# Varying a minibinder against Brachyspira hemerythrin

The target was a hemerythrin from Brachyspira, or possibly one domain of it, and the binder was a helical miniprotein of 64 residues.

Target sequence: MEEMVEITVRKGWIKWEERFKTGYKRIDNQHKELVNIINDLYETGVKGDIGDEEVQKAFKEIVKRTIDYATYHFAYEEKIMSAINYSAAKDHISKHRSFSLKIVDEVNSYERGDDLVIKDFITFLKDWLLNHIVLEDKKFIAEVKTTLAKMYEEEMN

Starting binder: SEELLRKLAEIAKALMPGIEEEVAKMPPEKFERELTEEVKNALGMEVDDVARRIYRQIAKELSQ

The site included the target's C-terminal helix from K145 to M156, a helical stretch from Y76 to I84, and Y24 and R26. All structures and outcomes here were computed, and none was confirmed by experiment. Each design was made from the best one so far, the parent, and its mutations were carried forward only if it ranked higher.

1. Consider V50F, in the binder's fourth helix, where valine lay against target Y152, E155 and M156. Predicted affinity rose sharply, and this design became the parent. Phenylalanine kept those partners and added M151, probably filling space along the target helix that valine could not reach.

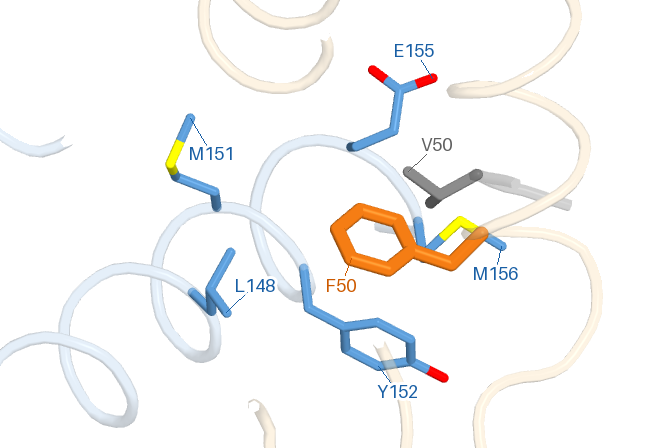
V50F beside target L148, M151, Y152, E155 and M156, with the old side chain gray, the new one orange and target residues blue. The close-ups each come from a single predicted structure, whose polar contacts are dashed; the text follows the consensus of the predictions, so the two can differ.

2. D49E lengthened a neighboring aspartate that grazed target M156. My read of the prediction: probably a loss in affinity. Glutamate settled against M156, and binder K30 gained a salt bridge to target E2, so the contacts did not explain the drop.

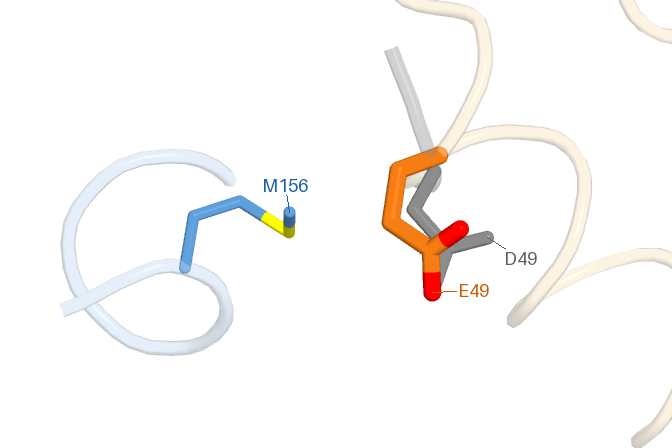
D49E beside target M156.

3. A42I enlarged an alanine in the binder's third helix that rested on target Y24. Binding-wise, the variant was predicted to be improved, and it became the parent. Isoleucine touched Y24, K145 and L148, suggesting that its greasy bulk bridged the target's loop and C-terminal helix.

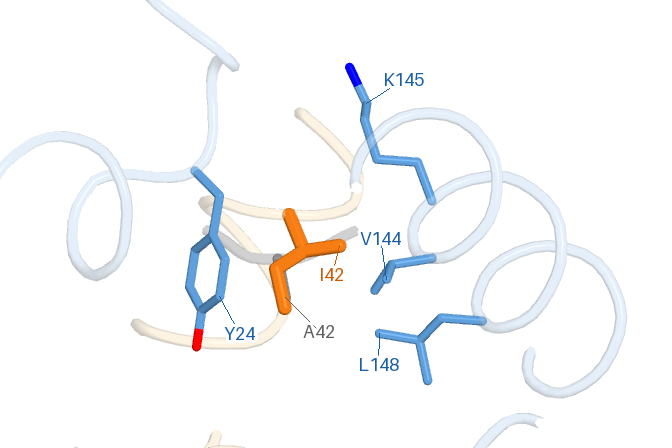
A42I among target Y24, V144, K145 and L148.

4. E46K reversed the charge of a binder loop residue that only brushed target Y152. With it, the design ranked alongside the parent in predicted binding. Lysine made equally little contact, as might be expected at the interface's edge.

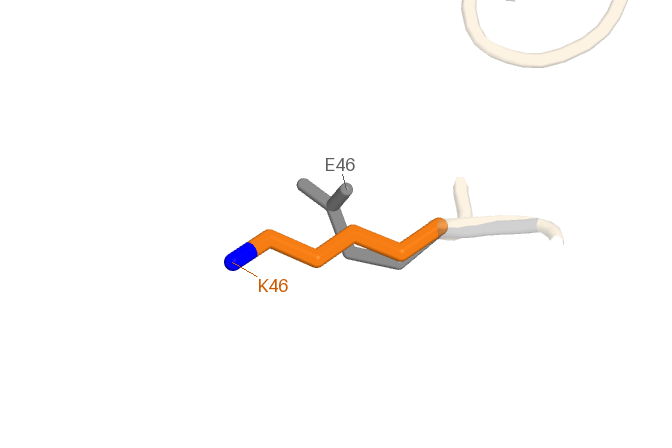
E46K, with no target residue near enough to draw.

5. Consider E34A with D49E. Binder E34, in the third helix, had no steady partner, while D49 skimmed target M156. Predicted affinity was raised, and both mutations were kept. E49 leaned on M156, and A34 made no lasting contact. D49E alone had hurt an earlier parent, so the gain may have come from E34A, the pairing or the changed background.

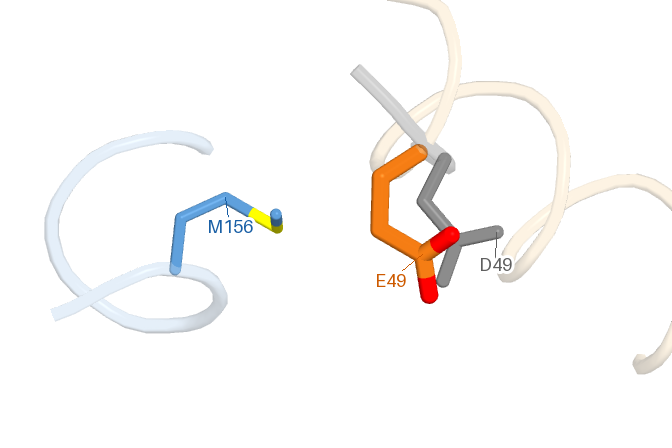
D49E, one of the paired mutations, beside target M156.

6. K7W replaced a lysine in the binder's first helix that hardly reached target M151. My read of the modelled affinity: probably no real difference. Tryptophan lay on M151 and hydrogen-bonded to the backbone of target A83, but the extra contacts brought no evident benefit.

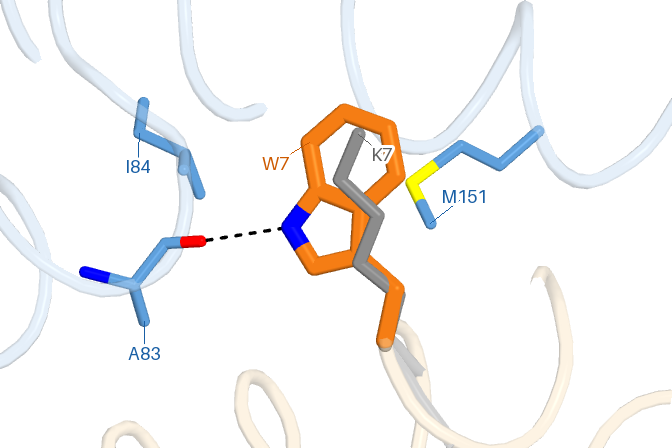
K7W near target A83, I84 and M151.

7. R33K swapped a third-helix arginine that glanced off target M1. Predicted binding was unchanged. Lysine rested against target E2 instead, and keeping the positive charge probably made this a mild exchange.

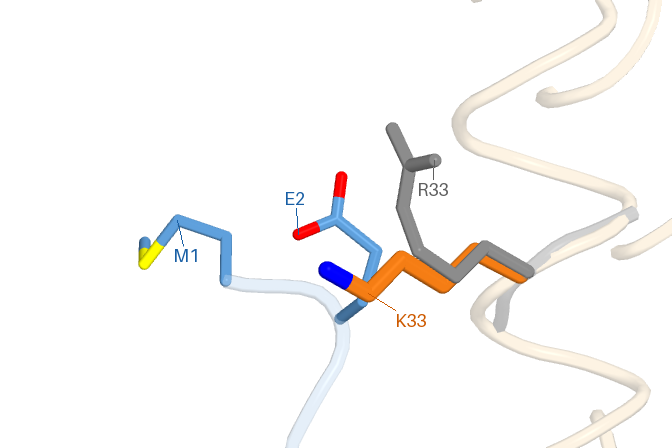
R33K near target M1 and E2.

8. L4H and E38F came together. Binder L4, in the first helix, touched target M151, E154 and E155; E38, in the third, hydrogen-bonded to target Y24 and formed a salt bridge with R26. The design ranked far below the parent in predicted binding. Histidine kept only E154, adding a hydrogen bond, while phenylalanine touched Y24 but lost both polar links. Either change could have been responsible.

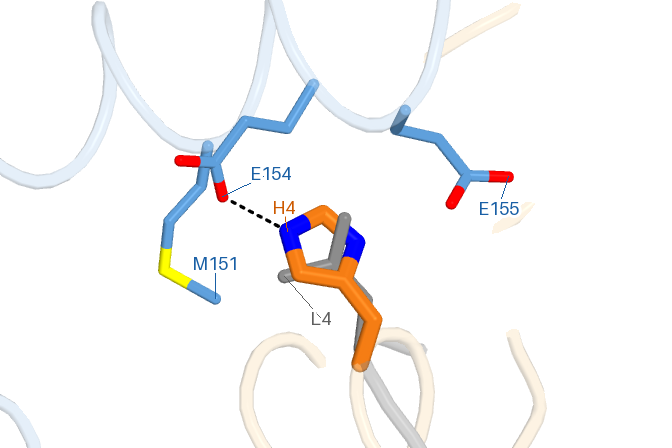
L4H beside target M151, E154 and E155.

9. Consider L43Q, at a third-helix leucine nestled against target L148, A149 and Y152. Predicted affinity fell steeply. Glutamine left that patch and merely brushed K145, probably because its polar amide suited the hydrophobic surface poorly.

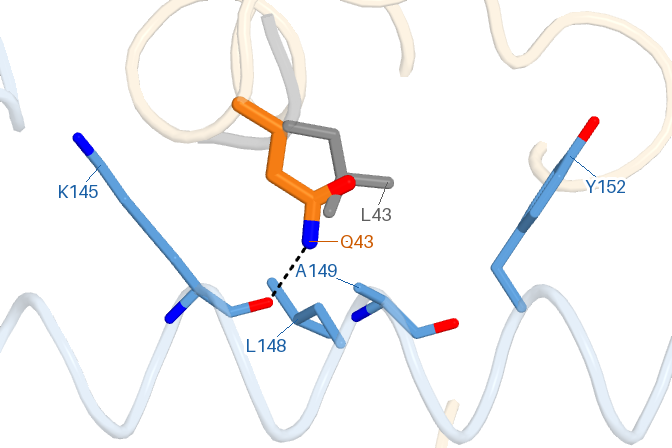
L43Q among target K145, L148, A149 and Y152.

10. M45V shortened a binder loop methionine that lay on target Y152. My read of the prediction: probably weaker binding. Valine held no steady contact and was apparently too short to reach the ring.

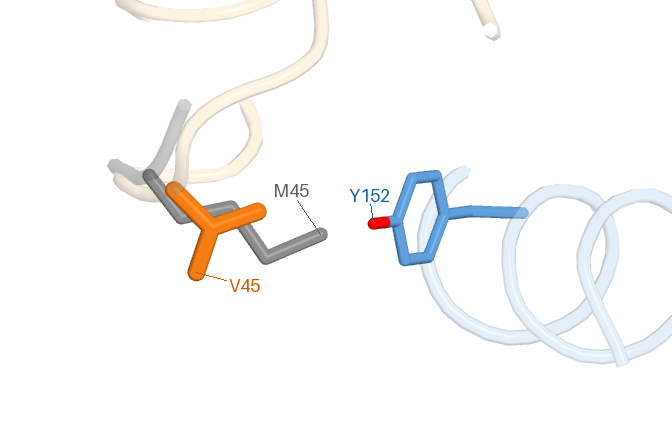
M45V near target Y152.

11. F50W enlarged the binder ring that covered target M151, Y152, E155 and M156. Modelled binding was badly impaired. Tryptophan touched only L148 and Y152, suggesting that the bigger ring could not sit where phenylalanine had.

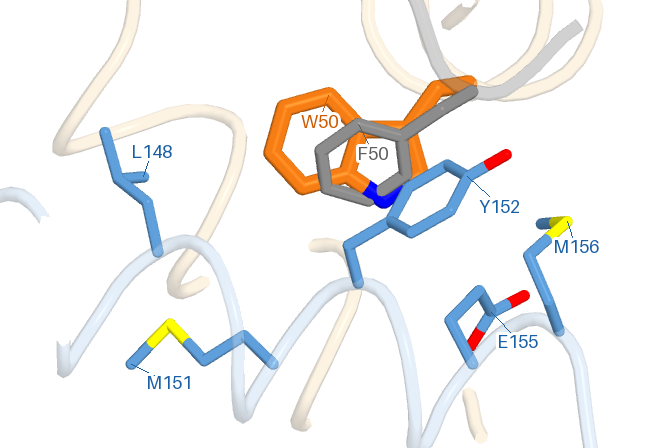
F50W among target L148, M151, Y152, E155 and M156.

12. L43Y and F50K replaced the leucine on target L148, A149 and Y152 and the phenylalanine on M151, Y152, E155 and M156. With both, predicted binding ranked below the parent's. Tyrosine made backbone hydrogen bonds with target G23 and K145, and lysine retained only M156. Lost hydrophobic packing likely outweighed the new bonds, though neither mutation was tested alone.

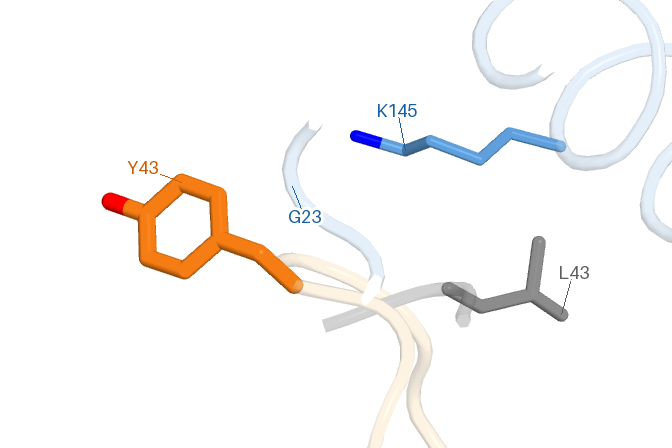
L43Y near target G23 and K145, with the old binder laid onto the new pose.

13. Consider F50A, which removed the ring lying across target M151, Y152, E155 and M156. Computed affinity was greatly lowered. Alanine scarcely reached M156, and binder M45 lost target Y152, so the ring may also have supported nearby packing.

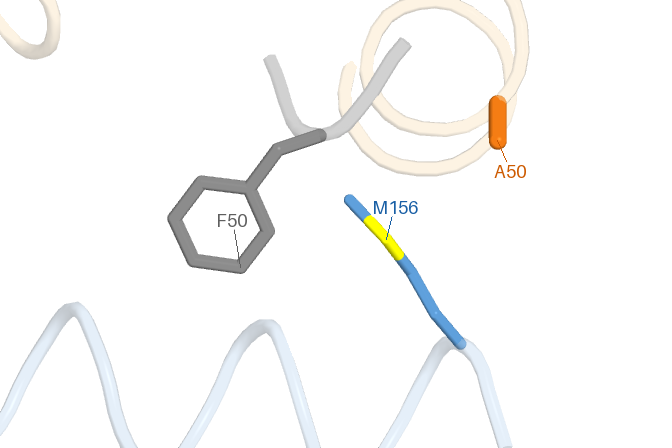
F50A near target M156, with the old binder overlaid on the new pose.

14. R53K changed a fourth-helix arginine that touched target E155 and M156, holding E155 by a salt bridge and a hydrogen bond to its backbone. My read: probably no real difference in predicted affinity. Lysine lost only the hydrogen bond, suggesting that charge and reach sufficed.

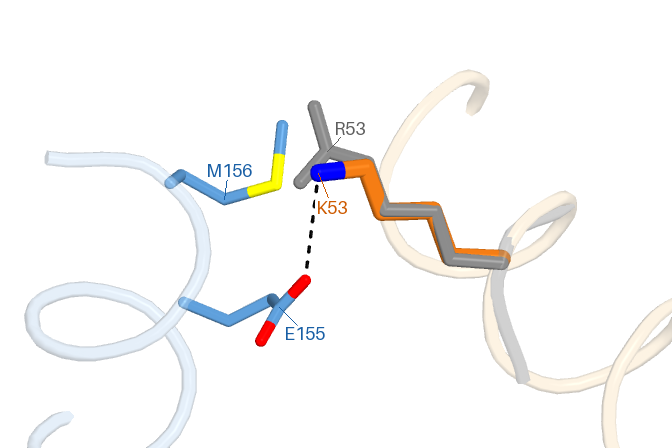
R53K beside target E155 and M156.

15. E46R altered the binder loop glutamate that grazed target Y152. Binding-wise, the variant was predicted to be impaired. Arginine also just grazed Y152, leaving the loss unexplained. Charge alone seemed an unlikely cause, since lysine had been tolerated in an earlier parent.

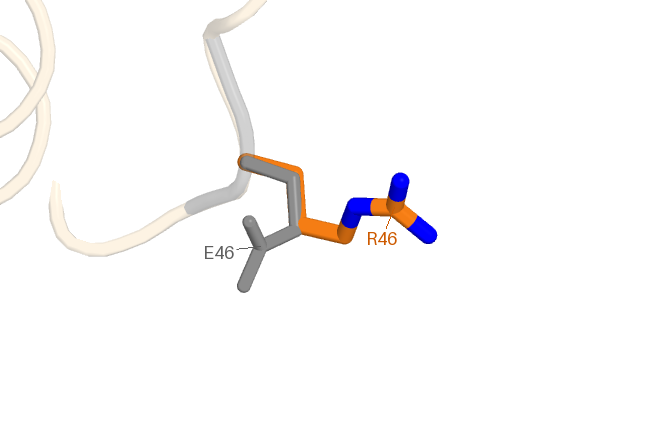
E46R, with no target residue near enough to draw.

16. I11V trimmed a first-helix isoleucine set among target A83, I84, L148 and M151. The design ranked level with the parent in predicted binding. Valine kept only A83 and I84, but binder F50 picked up L148, perhaps compensating.

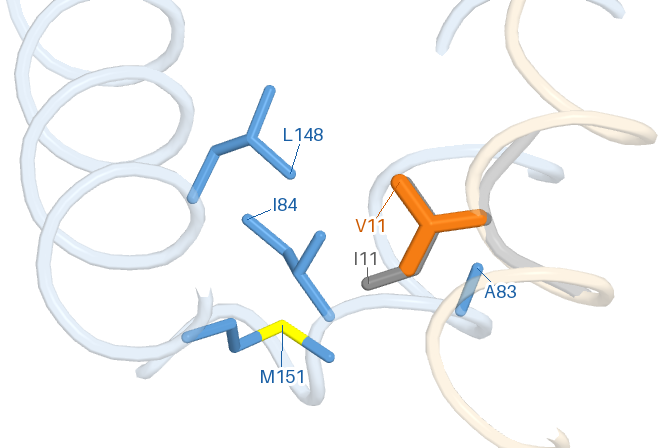
I11V among target A83, I84, L148 and M151.

17. Consider E49I, at the binder glutamate resting on target M156. Predicted affinity dropped sharply. Isoleucine hardly met M156, binder F50 lost target M151, and hydrogen bonds to target K25 and R26 disappeared. The branched side chain may have changed how the binder sat.

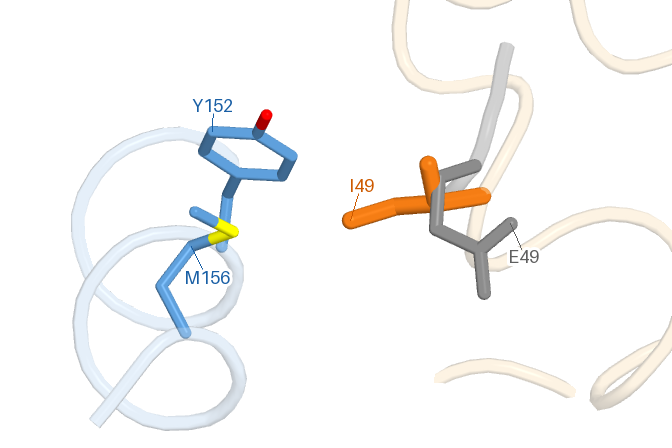
E49I near target Y152 and M156.

18. K30L and F31V changed neighbors in the binder's third helix, where K30 touched target E2 and F31 had no stable target contact. My read of the prediction: probably a gain in affinity, and this design became the parent. Leucine lay against target M1, while valine stayed off the target. The leucine-methionine contact may have helped, but the two mutations were never separated.

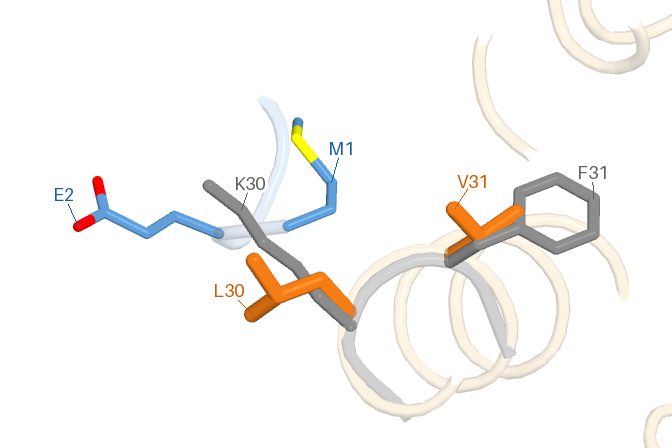
K30L and F31V near target M1 and E2.

19. A14I and F50M replaced a first-helix alanine on target K79 and I80 and the phenylalanine on M151, Y152, E155 and M156. With both, predicted binding ranked far below the parent's. Isoleucine kept alanine's partners, methionine held only Y152 and M156, and binder I11 lost target A83 and I84. Crowding at position 14, the missing ring or both could have been the cause.

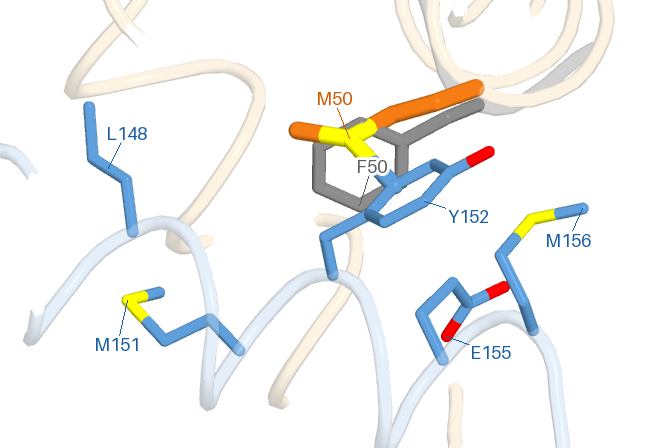
F50M among target L148, M151, Y152, E155 and M156.

The best overall was design 18, which carried K30L, F31V, E34A, A42I, D49E and V50F and was predicted to bind far better than the start.

Final binder: SEELLRKLAEIAKALMPGIEEEVAKMPPELVERALTEEVKNILGMEVDEFARRIYRQIAKELSQ

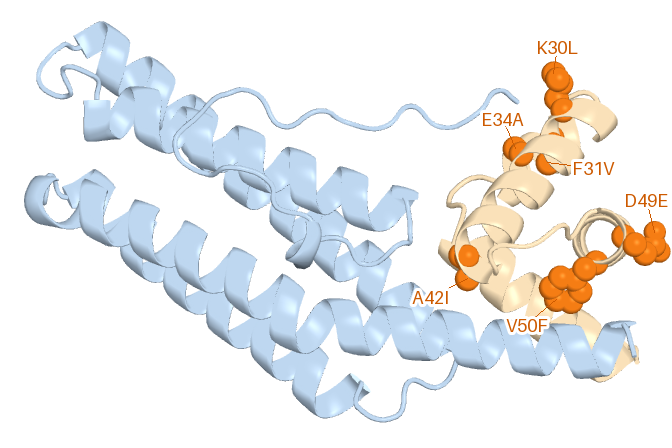
The final complex, with the target pale blue, the binder pale orange and side chains that differ from the start as orange spheres.

The predictions favored well-fitted hydrophobic side chains along the target's C-terminal helix: phenylalanine at binder position 50, leucine at 43, isoleucine at 42 and a long methionine at 45. Position 11 accepted isoleucine or valine, and position 53 accepted arginine or lysine opposite target E155. The best design also retained binder L4 on that helix and E38 against target Y24 and R26, although these were only tested together.

The predictions disfavored shrinking or enlarging binder F50, making L43 polar, shortening M45, and placing isoleucine at 49 or arginine at 46. Added contacts at binder positions 7 and 33 brought no predicted gain, so the fit around target L148, M151 and Y152 appeared to matter more than extra reach at the edges.